Q: The target is bacterial FabZ, a 3-hydroxyacyl-[acyl-carrier-protein] dehydratase: MSAGSSLKLPLEIEDIKAILPHRYPFLLVDRILEFEEDRRIVGLKNVTSNERYFIAGPGGVPILPASILTEAMAQAGAVLILAKPENRSRLIYFMGIDRVRYRRPVVAGDQVMLEGTVVRLRSKMGSLRGVARVDGKVVCEGQMTFALGDAPGA

The starting design is a 65-residue minibinder: GPENYHLDAEVPKEFVNLEPLKEIFDWLKEEFEKRAPKGDPRFIAYAETFLVLLKKIIEKVEKMQ

The predicted pose of the binder on its target:
């Protein structure tokens, strides 16, 4: 029996659904590729030609909106925090996002790596640095502040 | 709550198109309303926060016009 809380990687979609309550069309993270408890996570979002979220970008080329990238980073970060058994039934409340920069468009065919890194972690609050990358290049970055509370009505 | 969500962002004009973004917001709001009565309370809280984020980006883009 393992004494630790190590996760068997990669986490597949059903593993993610066991941690996050998000469902279609709100669940944006497809896999978890890297996980370091209390330190770092890397999630994956595949961007397909069938994205309902596309908007017209430069030259009319469909792109994934910045707000979707920001939410995807937040969901990857939530997995890092909620994967702990003691947090699983709690609410992670994102209070805001600071210094968000949208650097490059994201298009169909891209695989977005959603990295979250702990900046501060306390028992009831913390912050994560989020960085989204395609082909090793930053497309979006920012710092997310969150609190933990009990789930309402559950 | 979600209404106190702050957003400090720089969004290049070429990454936004206001009307499709509003259509996405409307669609997500409809999907949320269909699911909220039967949903996990945590899901409800997370979905509301995401809708606020999207609305704040729409408002920022409107001011860029």
């Amino acid at each position: 029996m393992s004494a630790g809380s190590s996760l068997k990687l990669p986490l597949e979609i059903e593993d993610i659904k066991a941690i996050l309550p998000h469902r279609y069309p709100f669940l944006l993270v497809d896999r978890i590729l890297e996980f370091e408890e209390d330190r770092r996570i890397v999630g994956l979002k595949n961007v397909t030609s069938n994205e309902r979220y596309f908007i017209a970008g430069p030259g009319g080329v469909p792109i994934l909106p910045a707000s979707i990238l920001t939410e995807a980073m937040a969901q990857a970060g939530a997995v890092l925090i909620l994967a702990k058994p003691e947090n699983r039934s709690r609410l992670i409340y994102f209070m805001g996002i600071d210094r968000v920069r949208y650097r490059r468009p994201v298009v169909a065919g891209d695989q977005v790596m959603l990295e979250g890194t702990v900046v501060r972690l306390r028992s009831k609050m913390g912050s994560l640095r989020g960085v989204a990358r395609v082909d090793g290049k930053v497309v979006c970055e920012g710092q997310m502040t969150f609190a933990l509370g009990d789930a309402p009505g559950a | 709550g979600p209404e106190n969500y702050h957003l400090d962002a720089e969004v290049p004009k070429e990454f936004v198109n206001l009307e499709p973004l509003k259509e996405i917001f409307d669609w997500l709001k409809e999907e949320f309303e269909k699911r909220a009565p039967k949903g996990d309370p945590r899901f409800i809280a997370y979905a509301e926060t995401f809708l606020v984020l999207l609305k704040k980006i729409i408002e920022k883009v409107e001011k860029m016009q």

Where do they meet?

A: A short binder strand pairs with the target's backbone from Met95 to Val100, while two binder helices cover a largely hydrophobic surface that includes target Pro21, Phe26 and Tyr53. Structures and outcomes are computed, not measured, with each effect inferred by comparing how modelled interfaces score. Each variant is judged against the template, the best design so far.

Q: What does changing binder phenylalanine 43 to aspartate do?

A: Phe43, in the second helix, rests against target Pro21, His22 and Phe26. The substitution is expected to reduce affinity. The binder's placement becomes uncertain, probably because a small, charged group cannot replace the ring's packing.

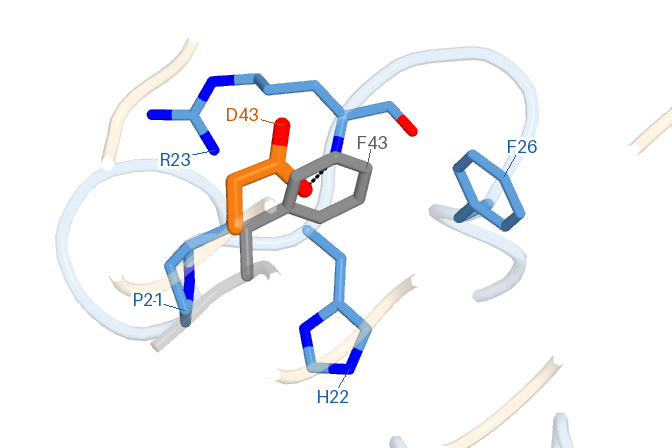
Phenylalanine 43 (gray) to aspartate (orange), with target Pro21, His22 and Phe26 in blue. These views use one predicted model apiece and draw its polar contacts as dashes; the text follows the consensus of the predictions, so the two can differ.

Q: And proline 2 to valine?

A: Pro2, in the binder's opening loop, has no stable contact with FabZ. The variant scores level with the template. Valine finds no lasting partner either, which may explain the tolerance.

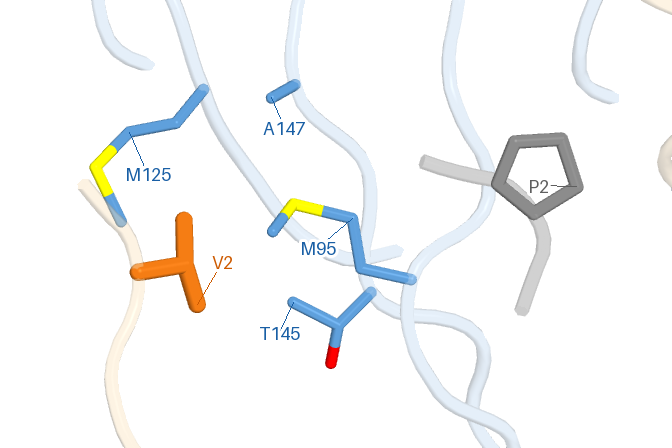
Proline 2 to valine, with the old binder overlaid on the new pose, and target Met95 and Met125.

Q: What about histidine 6 to lysine?

A: His6, on the binder strand, hydrogen-bonds to target Met95, Ile97 and Asp98 and touches Gly96. Predicted affinity is about the same. Lysine keeps only the backbone pairing with Met95 and Ile97, suggesting that the histidine side chain adds little.

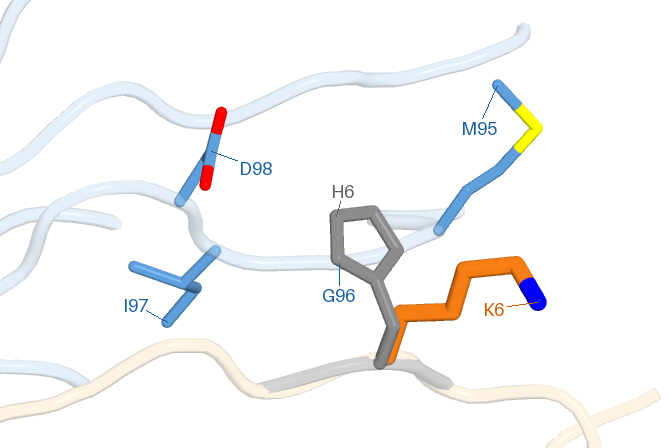
Histidine 6 to lysine, beside target Met95 through Asp98.

Q: Arginine 42 to lysine?

A: Arg42, early in the second helix, touches target Pro21 and Ala151 and hydrogen-bonds to the backbone of Arg88. Neither gain nor loss is predicted. Lysine keeps that packing and adds target Leu91 but lacks the bond, apparently an even trade.

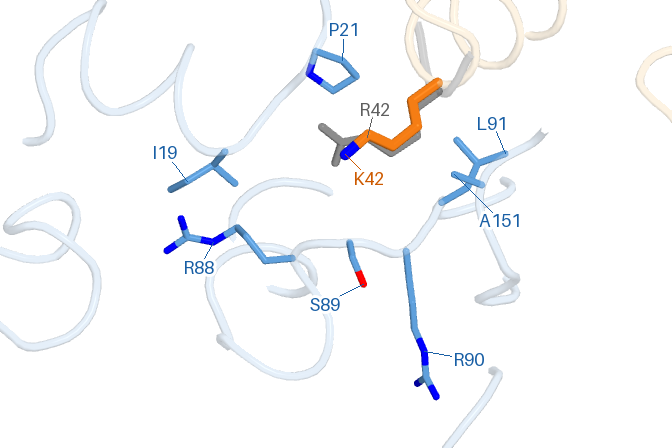
Arginine 42 to lysine, with target Pro21, Arg88, Leu91 and Ala151.

Q: How does phenylalanine 43 to valine fare?

A: This replaces the ring lying against target Pro21, His22 and Phe26, and it scores below the template. Valine reaches only Pro21, and binder Asp40 loses its contact there. Taken with the aspartate result, this suggests that the position needs size as well as hydrophobicity.

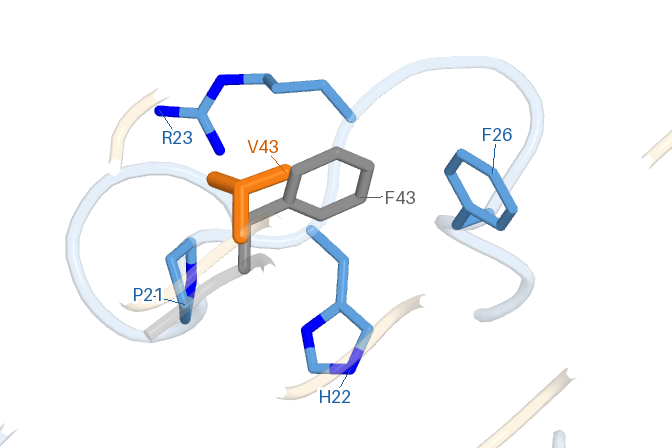
Phenylalanine 43 to valine, with target Pro21, His22 and Phe26.

Q: What about leucine 21 to phenylalanine?

A: Leu21, in the binder's first helix, sits against target Pro65. The substitution brings a predicted loss. No reliable bound arrangement emerges, so crowding by the larger ring is only a possible cause.

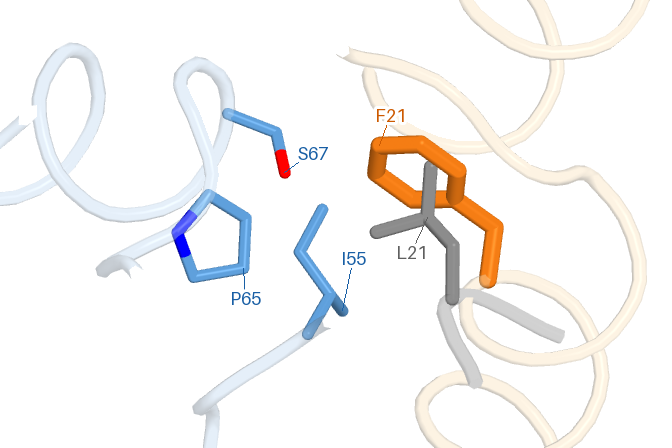
Leucine 21 to phenylalanine, with target Ile55, Pro65 and Ser67.

Q: And glutamate 31 to asparagine?

A: Glu31, farther along that helix, leans on target Pro25. Asparagine is expected to reduce affinity. The modelled complex is too uncertain to show why, though a shorter side chain may not reach the proline.

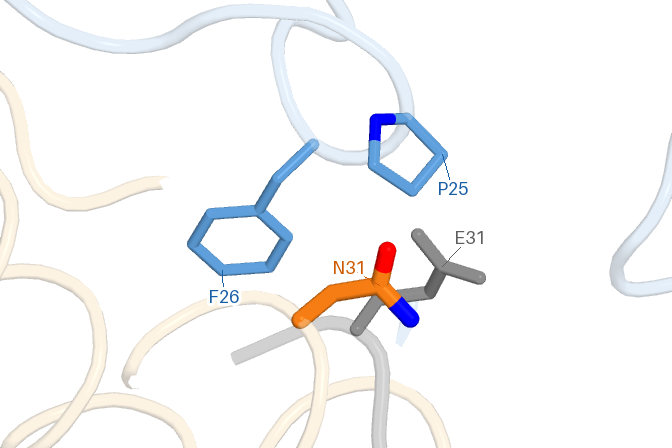
Glutamate 31 to asparagine, with target Pro25 and Phe26.

Q: What happens with leucine 28 to aspartate?

A: Leu28, also in the first helix, nestles among target Pro25, Phe26 and Tyr53. The variant scores far below the template and cannot be placed with confidence. Burying a charge among these rings would probably be costly, since it must shed water with little compensation.

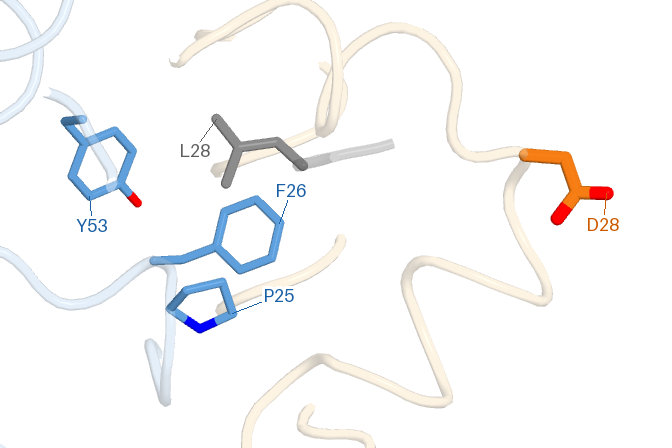
Leucine 28 to aspartate, overlaid on the template's pose, with target Pro25, Phe26 and Tyr53.

Q: Asparagine 17 to tryptophan?

A: Asn17, in a binder loop, only grazes target Ile55 and Ala56. Predicted affinity holds steady. Tryptophan lies against Ala56 and bonds to its backbone, but binder His6 and Leu21 lose some packing, perhaps cancelling the benefit.

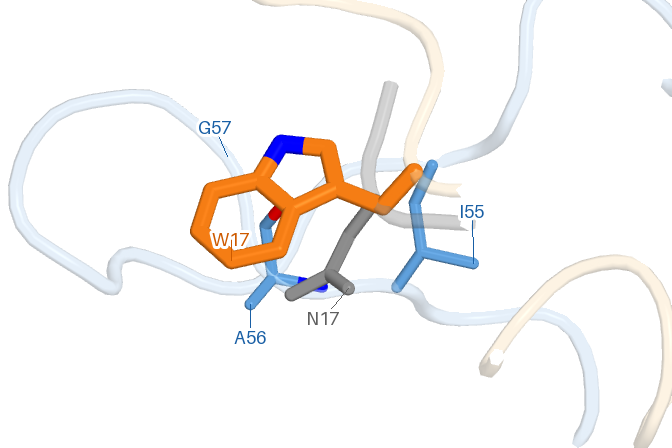
Asparagine 17 to tryptophan, with target Ile55, Ala56 and Gly57.

Q: What about isoleucine 57 to phenylalanine?

A: Ile57, in the second helix, touches target Ser67. The predicted gain is large, and this variant becomes the template. Phenylalanine spans target Ala66, Ser67 and Tyr102. Binder Glu10 gains a backbone hydrogen bond to Tyr102, while binder Pro12 and Asn17 settle against target Tyr102 and Ile55, respectively. The ring seems to fill spare room and may help extend the strand pairing.

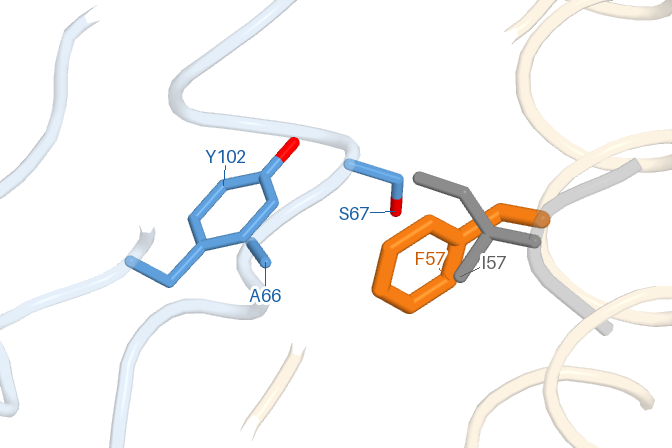
Isoleucine 57 to phenylalanine, with target Ala66, Ser67 and Tyr102.

Q: And alanine 45 to phenylalanine?

A: Ala45, in the same helix, scarcely reaches target Leu91. The substitution is expected to enhance affinity and is carried forward with Phe57. The ring lies against target Leu91 and Tyr93, probably covering nonpolar surface that a methyl group leaves open.

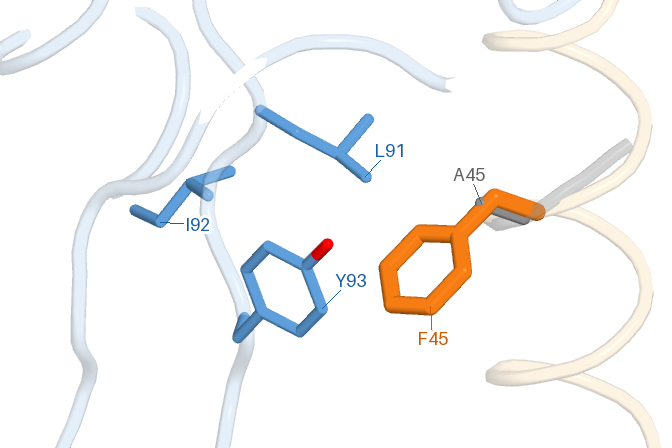
Alanine 45 to phenylalanine, with target Leu91, Ile92 and Tyr93.

Q: How about valine 11 to isoleucine?

A: Val11, just past the binder strand, contacts target Tyr102. The variant roughly matches the template, so valine stays. Isoleucine meets the same tyrosine, and its extra carbon appears to add nothing useful.

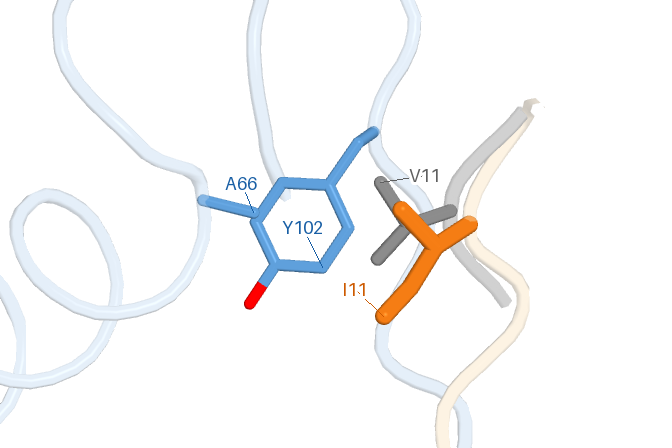
Valine 11 to isoleucine, with target Ala66 and Tyr102.

Q: Proline 20 to glutamine?

A: Pro20, early in the first helix, rests on target Ile55. The variant scores above the template and replaces it. Glutamine keeps that contact and hydrogen-bonds to the backbone of target Ala56, while binder Asn17 loses its own bond there. Binder Leu7, Leu21 and Phe45 gain packing, and Leu28 loses some. The benefit may come from the amide, which can donate hydrogen bonds as proline cannot, or from these wider adjustments.

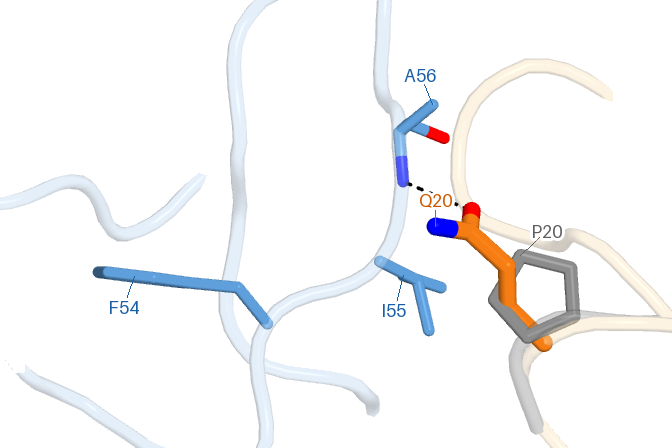
Proline 20 to glutamine, with target Phe54, Ile55 and Ala56.

Q: What does alanine 9 to valine do?

A: Ala9, on the binder strand, packs against target Val100. A loss is predicted, so alanine stays. Valine still touches Val100, but binder Glu10 loses its salt bridge and packing with target Arg101 and its backbone bond to Tyr102. Although valine generally suits strands, its bulk may push this one out of position.

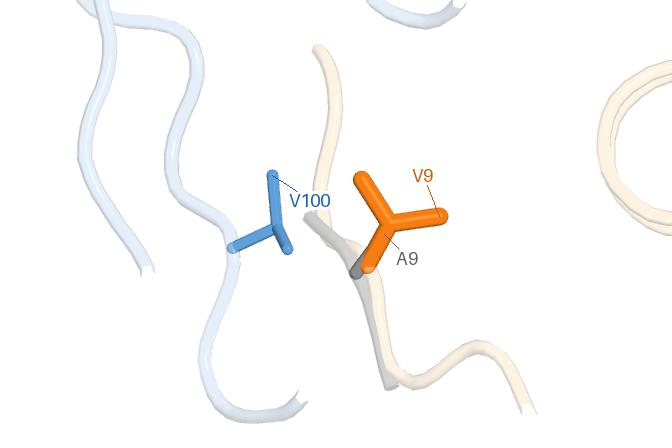
Alanine 9 to valine, with target Val100.

Q: And isoleucine 24 to leucine?

A: Ile24, in the first helix, meets target Tyr53. Expected affinity is essentially unchanged, and the template stands. Leucine also reaches target Arg52, and binder Leu54 picks up target Ser67. The contacts do not explain why these additions bring no gain.

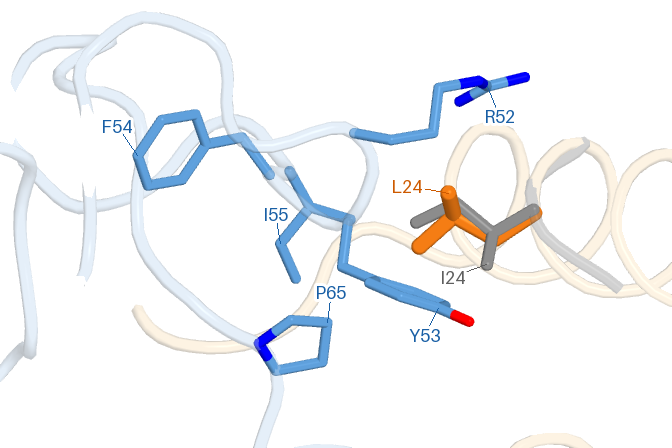
Isoleucine 24 to leucine, with target Arg52 and Tyr53.

Q: What about histidine 6 to glutamate?

A: In this template, binder His6 still bonds to target Met95, Ile97 and Asp98 and touches Gly96. The variant scores about even and is not kept. Glutamate merely brushes Gly96 and Ile97, so, as with lysine, the histidine's contacts look dispensable.

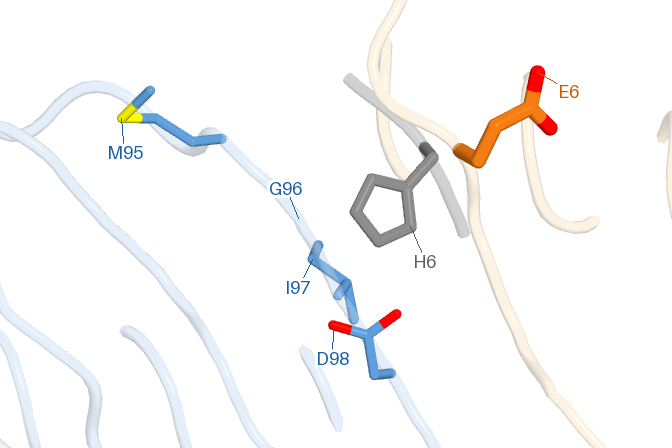
Histidine 6 to glutamate, beside target Met95 through Asp98.

Q: Which design ranks best overall?

A: It combines isoleucine 57 to phenylalanine, alanine 45 to phenylalanine and proline 20 to glutamine. It scores far above the start, with a confidently predicted interface, and reads: GPENYHLDAEVPKEFVNLEQLKEIFDWLKEEFEKRAPKGDPRFIFYAETFLVLLKKFIEKVEKMQ

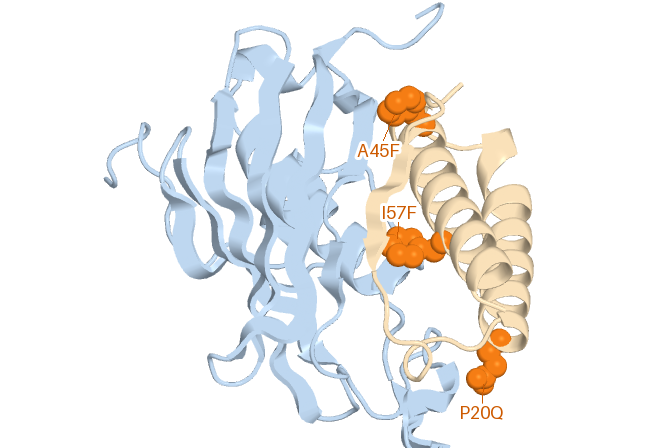
The final complex, with the target pale blue, the binder pale orange and the substituted side chains as orange spheres.

Q: What does this target want from a binder?

A: The predictions favor a paired strand beside helices bearing large nonpolar side chains. On the binder, that means Phe57 against target Ala66 and Ser67, Phe45 over target Leu91 and Tyr93, and Phe43 and Leu28 around target Phe26. They also favor binder Gln20 bonding to the target backbone, Glu31 beside target Pro25, and a small Ala9 that lets neighboring Glu10 reach target Arg101 and Tyr102.

They disfavor aspartate at binder position 43 and especially 28, valine at 9 or 43, and asparagine at 31. Added bulk depends on location, since phenylalanine brings predicted gains at 45 and 57 but a loss at 21. Binder positions 2, 6, 11, 17, 24 and 42 tolerate the substitutions tried, with no expected benefit.